Designing a minibinder against a DUF4288 domain-containing protein

This site poses a mixed chemical problem. It offers a beta strand whose backbone can accept a hydrogen-bonding partner, and a helix on which greasy side chains lie among serines and charged residues. A binder has to cover the nonpolar patches without stranding the polar groups between them. The target is a DUF4288 domain-containing protein from Pseudoduganella ginsengisoli, possibly a single domain of it.

Target sequence: MSLANGFVKPRLPVTLSGLWILSKRRNSWIVGIKTNAKINIVAGEKMEWFAAHIVLRVVFKTQNQSTFPAWENVYLIEAPDEDIALSKAESIGLSLERDGDCSFEWNGQPARWSFCGVRKLISLVSATDPENKPTDGCEVTYASFEFESEKAVEDFVNCEETLARIL

Starting binder, 88 residues: GVTVELLESSTSKKDGVTITTSTYRVTNADGDSVTVVMVQYKSDDDDEDDDRSNVMVYDANGKFILYINIQGGDWDVEDLLRALAALL

The predicted pose of the binder on its target:
Amino acid sequence: MSLANGFVKPRLPVTLSGLWILSKRRNSWIVGIKTNAKINIVAGEKMEWFAAHIVLRVVFKTQNQSTFPAWENVYLIEAPDEDIALSKAESIGLSLERDGDCSFEWNGQPARWSFCGVRKLISLVSATDPENKPTDGCEVTYASFEFESEKAVEDFVNCEETLARIL
Amino acid sequence: GVTVELLESSTSKKDGVTITTSTYRVTNADGDSVTVVMVQYKSDDDDEDDDRSNVMVYDANGKFILYINIQGGDWDVEDLLRALAALL
Repeated sequence: MSLANGFVKPRLPVTLSGLWILSKRRNSWIVGIKTNAKINIVAGEKMEWFAAHIVLRVVFKTQNQSTFPAWENVYLIEAPDEDIALSKAESIGLSLERDGDCSFEWNGQPARWSFCGVRKLISLVSATDPENKPTDGCEVTYASFEFESEKAVEDFVNCEETLARIL
Repeated sequence: GVTVELLESSTSKKDGVTITTSTYRVTNADGDSVTVVMVQYKSDDDDEDDDRSNVMVYDANGKFILYINIQGGDWDVEDLLRALAALL
């Protein structure tokens, strides 16, 4: 069917009750029936790769939370564009709120993860991969910091406690 | 016939927007299937024009086929899924 990748057969008309008609006009697909919604359909094989920074924070099940631990998790996402990649990243973030069992604890206190949002969405570009897939040595993402001293940088590299301004 | 199976759904509210993520398996009469991932953003205001959805369609092997961007809330999920099945 013409929704598949590559060379496809001509599309058959679809009936009107709840109908989504695919037609190719000016390099786009048009669907419209029994709706005031604006609908844009993009068919194709052109996929890109993104790194999504998904922020989760700890919400304690007791009252009086005084600290706000958080994780920044980075996920590879394959999507046709940035808007779809963001939607996919939000879906992942939401699924992580319900991931695992209900026995999660932080420093011995019952807690849960709460999805805070997608902090960054970075497009991955590879000049050596015709399908634009990540390859060995590809830069995936980055983080930017400002440290108070060379020692603070050394501590960071060695996974020792240190302070940094997140830029 | 055509079958539509909901595989997974989750919902959260952030800053006046309800985000619903749903994954469907859609199978036509011939047994051909696609996986449909849908992310719906529903605004808490009274204006459906602020609602939007992103729909991604994958073949049985997980290869991307197409996406659908929908602006507005005056449409039916089952109608869309059945229309996709008719195009398989």

All structures and outcomes here come from computational prediction, and none from an assay.

In the starting model, the binder's fifth strand pairs with the target strand from Lys38 to Val42, while its other strands lie across the target helix that includes Ile84, Ser91 and Leu94. Each design makes one mutation in the running best, initially this starting binder.

Binder Leu66 to Met is predicted to strengthen binding to the target. Leu66, in the fifth strand, rests against target Ala43, and methionine keeps that contact. Its unbranched, flexible side chain may settle more easily over the small alanine, but the contacts alone do not explain the gain. Met66 is carried forward.

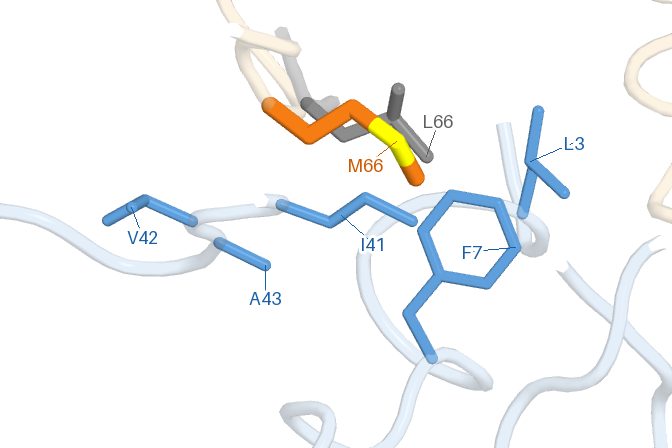
Binder Leu66 to Met near target Ile41, Val42 and Ala43, with the old side chain gray, the new one orange and target residues blue. Dashes in these pictures mark polar contacts in a single prediction; the text counts only contacts that most of the models share.

The Gln71 to His change is computed to be neutral for binding. Both residues, farther along the same binder strand, form a backbone hydrogen bond with target Lys38. That bond needs no particular side chain, which may explain the tolerance. Contacts gained elsewhere, including binder Met66 against target Ile41, bring no clear benefit. Gln71 stays.

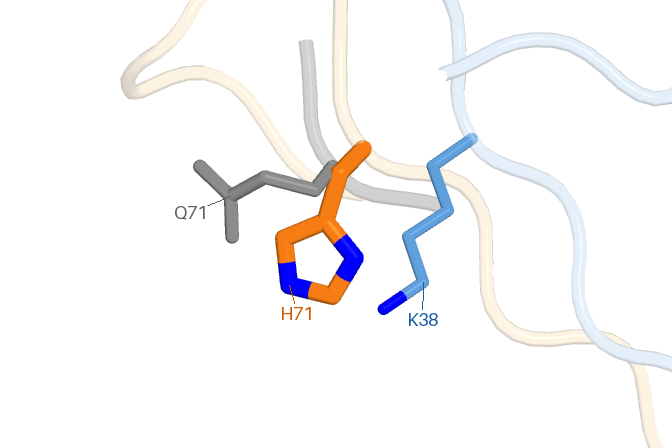
Binder Gln71 to His beside target Lys38.

With Tyr67 to Thr, this binder is predicted to grip the target much worse. Tyr67 pairs its backbone with target Val42, while its side chain covers Val42, Pro80 and Ile84 and hydrogen-bonds to Asp81. The mutant cannot be placed reliably on the target. Threonine suits a strand, but is probably too short to bridge the target's strand and helix as the ring does. Tyr67 is kept.

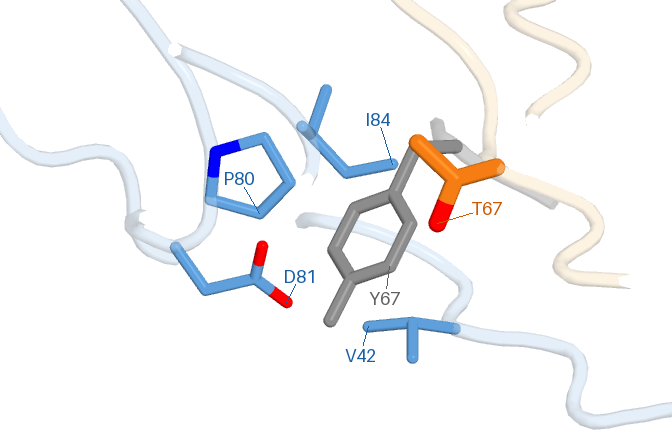
Binder Tyr67 to Thr among target Val42, Pro80, Asp81 and Ile84.

The Thr21 to Arg variant is likely to bind the target more avidly than the running best. In the binder's second strand, threonine simply lies against target Ser91. Arginine hydrogen-bonds to both the side chain and backbone of Ser91 and stretches along Leu94 and Ser95. A long hydrocarbon stem with a polar tip seems well matched to this mixed surface. The binder also shifts: its Lys14 gains a salt bridge to target Glu97, its Val39 moves from Ser87 to Ser91 and Leu94, and its Tyr41 loses contacts with Ser87 and Glu90. Some of the benefit may come from this rearrangement. Arg21 joins Met66 in the running best.

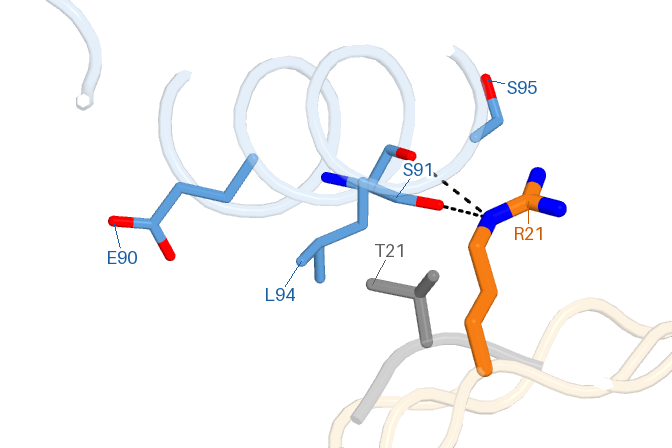
Binder Thr21 to Arg beside target Glu90, Ser91, Leu94 and Ser95.

Asn69 to His is predicted to weaken binding sharply. Asn69, in the binder's fifth strand, makes a backbone hydrogen bond with target Asn40, and the mutant yields no dependable bound arrangement. Histidine could in principle make the same bond, so the contacts leave this loss unexplained. Asn69 remains.

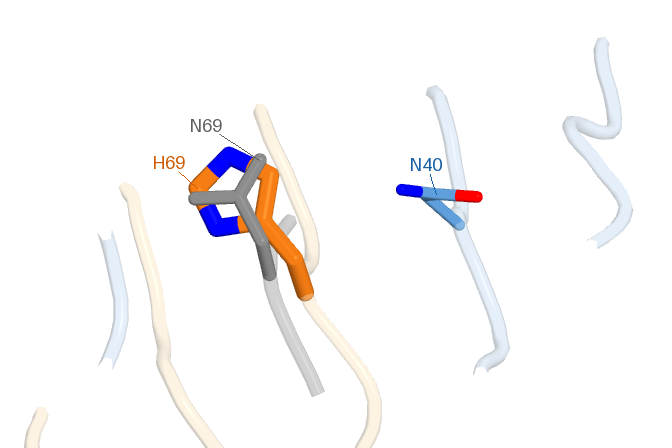
Binder Asn69 to His beside target Asn40.

The Ile19 to Glu change badly hurts predicted binding. Ile19, next to Arg21 on the face of the binder's second strand, leans on target Leu94. With glutamate, the modelled placement becomes uncertain. A carboxylate is costly to shield from water and gains little from a leucine, which plausibly accounts for the loss. Ile19 is retained.

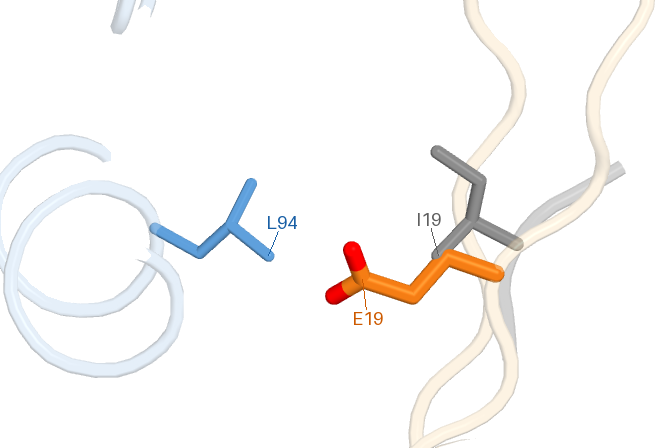
Binder Ile19 to Glu beside target Leu94.

With Lys14 to Thr, the binder is expected to grip the target far worse. From the binder's first strand, lysine forms its salt bridge with target Glu97 and a hydrogen bond to the backbone of Phe115. Threonine, short and uncharged, makes no lasting contact. The binder moves, separating its Val39 from target Ser91 and its Met66 from Ala43. This suggests that the lysine helps hold the whole sheet in position, and it stays.

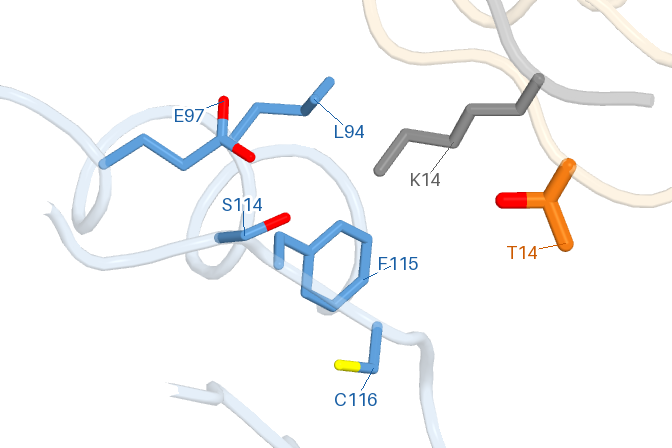
Binder Lys14 to Thr near target Leu94, Glu97, Ser114 and Phe115.

The Leu80 to Trp variant is likely to bind much less avidly than the running best. Leu80 sits in the binder's helix and touches target Leu19. No trustworthy complex emerges with tryptophan. Both side chains are hydrophobic, so bulk is the likelier problem: the indole may crowd the target or disturb the binder's own packing. Leu80 is kept.

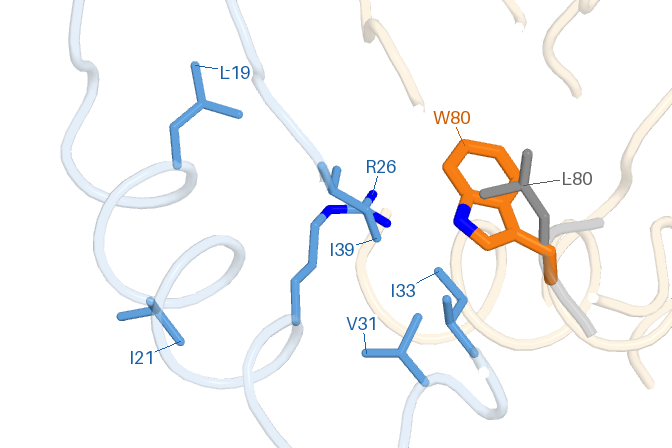
Binder Leu80 to Trp near target Leu19, Ile21, Val31 and Ile33.

Ile68 to Leu greatly weakens computed binding. Ile68 lies in the binder's pairing strand, against target Ile41, and the leucine variant finds no convincing position on the target. The two residues are isomers, which points to shape. Isoleucine branches close to the backbone and favors strand geometry, so it may both steady the strand and fit Ile41 better. Ile68 stays.

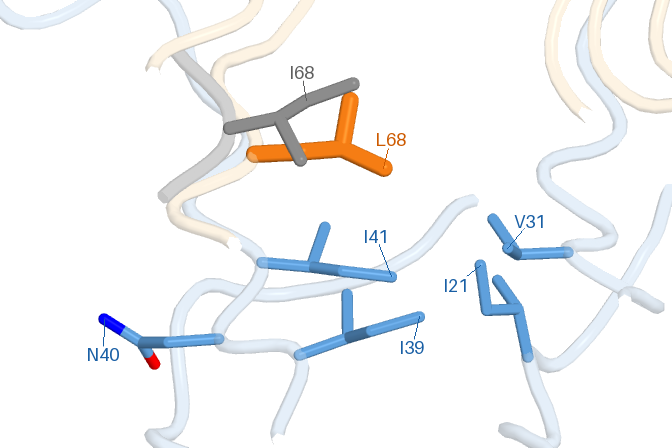
Binder Ile68 to Leu near target Ile39, Asn40 and Ile41.

The Met56 to Phe change helps predicted binding by a wide margin. In the running best, this methionine of the binder's fourth strand only grazes target Lys88 and Ser91. Phenylalanine sits firmly against both and also against Ser87. Its broad, rigid ring probably fills the space over the small serines and the hydrocarbon part of the lysine. The gain comes despite lost contacts between binder Val39 and target Leu94, binder Phe64 and target Pro80, and binder Tyr67 and target Ser87. Phe56 is carried forward with Met66 and Arg21.

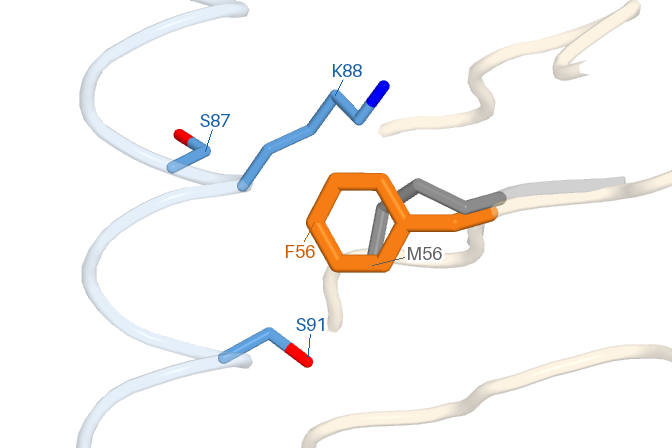
Binder Met56 to Phe beside target Ser87, Lys88 and Ser91.

With Asn69 to His, now made in the presence of Phe56, the binder is predicted to grip the target about the same. Histidine preserves the backbone hydrogen bond to target Asn40, and binder Ala83 gains a contact with target Val31. Phe56 is the only difference from the earlier His69 design, so a better anchored interface may absorb a change that the previous one could not. Histidine offers no advantage in either setting, and Asn69 remains.

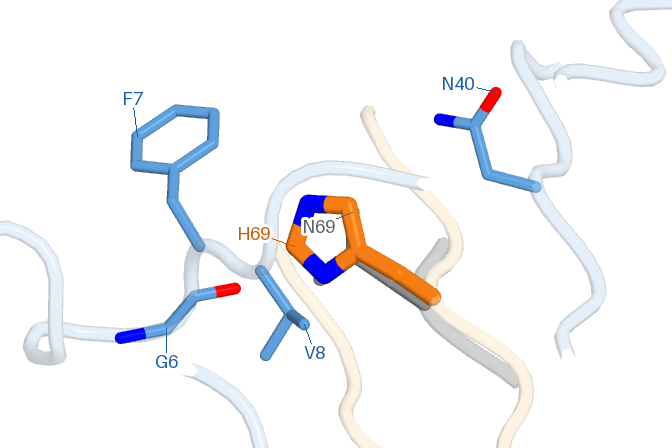
Binder Asn69 to His near target Gly6, Phe7, Val8 and Asn40.

The Asn54 to Phe variant is likely to bind far less avidly than the running best. Asn54, beside Phe56 on the binder's fourth strand, only brushes target Ser87, and the mutant has no reliable docking position. A light contact need not mean spare room: another ring here may collide with the target helix or with neighboring binder side chains. Asn54 is retained.

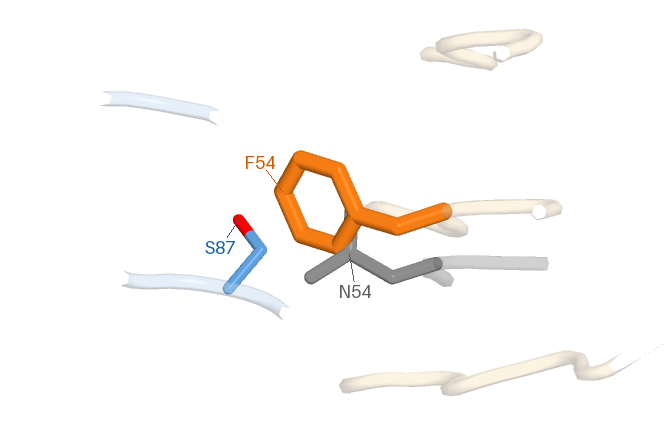
Binder Asn54 to Phe beside target Ser87.

Leu88 to Ala leaves predicted binding essentially unchanged. Neither side chain at the binder's C terminus touches the target consistently, so trimming it presumably removes little of value. A new contact between binder Ala83 and target Trp20 makes no evident difference. Leu88 stays.

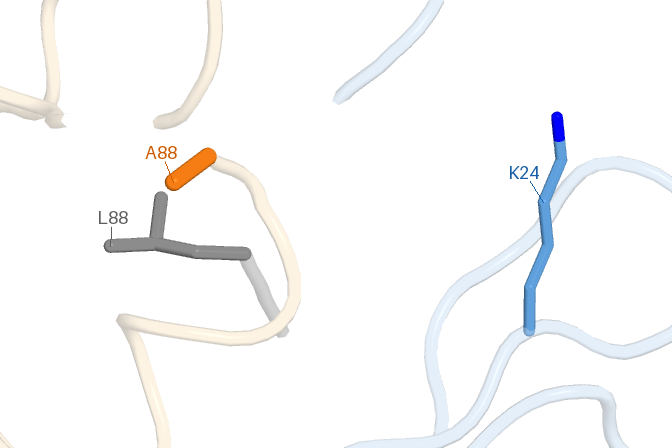
Binder Leu88 to Ala near target Lys24.

The Asp74 to His change is neutral for modelled binding. Asp74, in a binder loop after the pairing strand, makes only glancing contact with target Thr35. With histidine there are backbone hydrogen bonds to Thr35 and Asn36. Such bonds at the rim may do little more than replace bonds to water. Asp74 is kept.

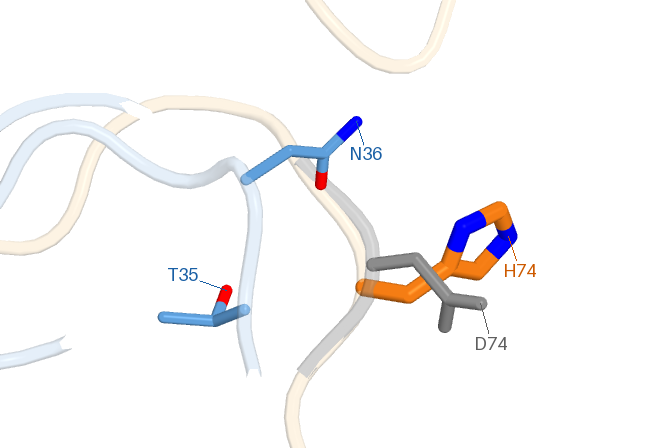
Binder Asp74 to His beside target Thr35 and Asn36.

With Phe64 to Leu, the binder is predicted to grip the target much worse. From the binder loop preceding the fifth strand, Phe64 nestles among target Met47, Ala79, Ile84 and Lys88. Leucine only skims Met47, Pro80 and Ile84, and the binder changes position. Hydrophobicity alone appears insufficient, as the smaller side chain fails to span this patch. Phe64 stays.

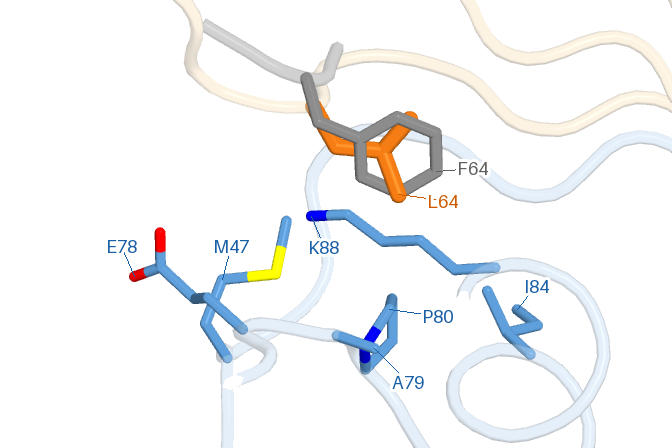
Binder Phe64 to Leu among target Met47, Ala79, Pro80, Ile84 and Lys88.

The best design overall combines Leu66 to Met, Thr21 to Arg and Met56 to Phe. It has a confidently modelled interface and is predicted to bind far better than the starting binder.

Final sequence: GVTVELLESSTSKKDGVTITRSTYRVTNADGDSVTVVMVQYKSDDDDEDDDRSNVFVYDANGKFIMYINIQGGDWDVEDLLRALAALL

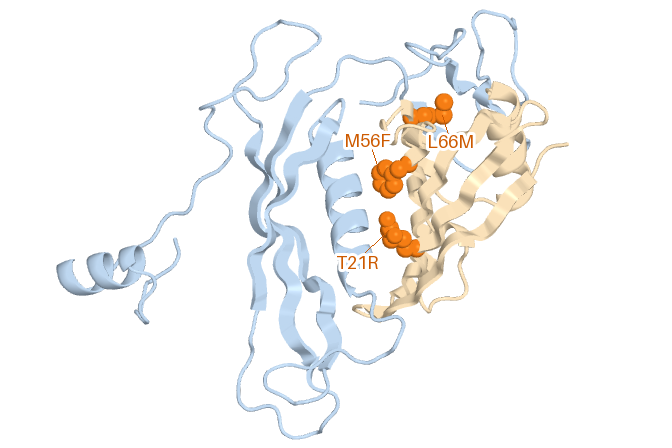
The whole final complex, with the target pale blue, the binder pale orange and the side chains that differ from the start as orange spheres.

The predictions favor a binder that pairs its backbone with target Lys38, Asn40 and Val42 and supports that pairing with well-fitted nonpolar side chains: methionine at binder position 66 against target Ile41 and Ala43, and isoleucine at 68 against Ile41. They favor aromatic rings at binder positions 56, 64 and 67, covering the target helix from Ile84 to Ser91 and nearby Val42 and Met47. Farther along that helix, they favor a hydrophobic residue at binder position 19 on target Leu94, and long, positively charged side chains at 21 and 14, reaching Ser91 and Glu97 respectively.

The changes to avoid, in these models, are shrinking the rings at binder positions 64 and 67, placing an acid at 19, removing the lysine at 14, altering the branching at 68, and adding aromatic bulk at 54 or 80. Histidine at 69 is tolerated only alongside Phe56, while the substitutions tried at 71, 74 and 88 make little predicted difference.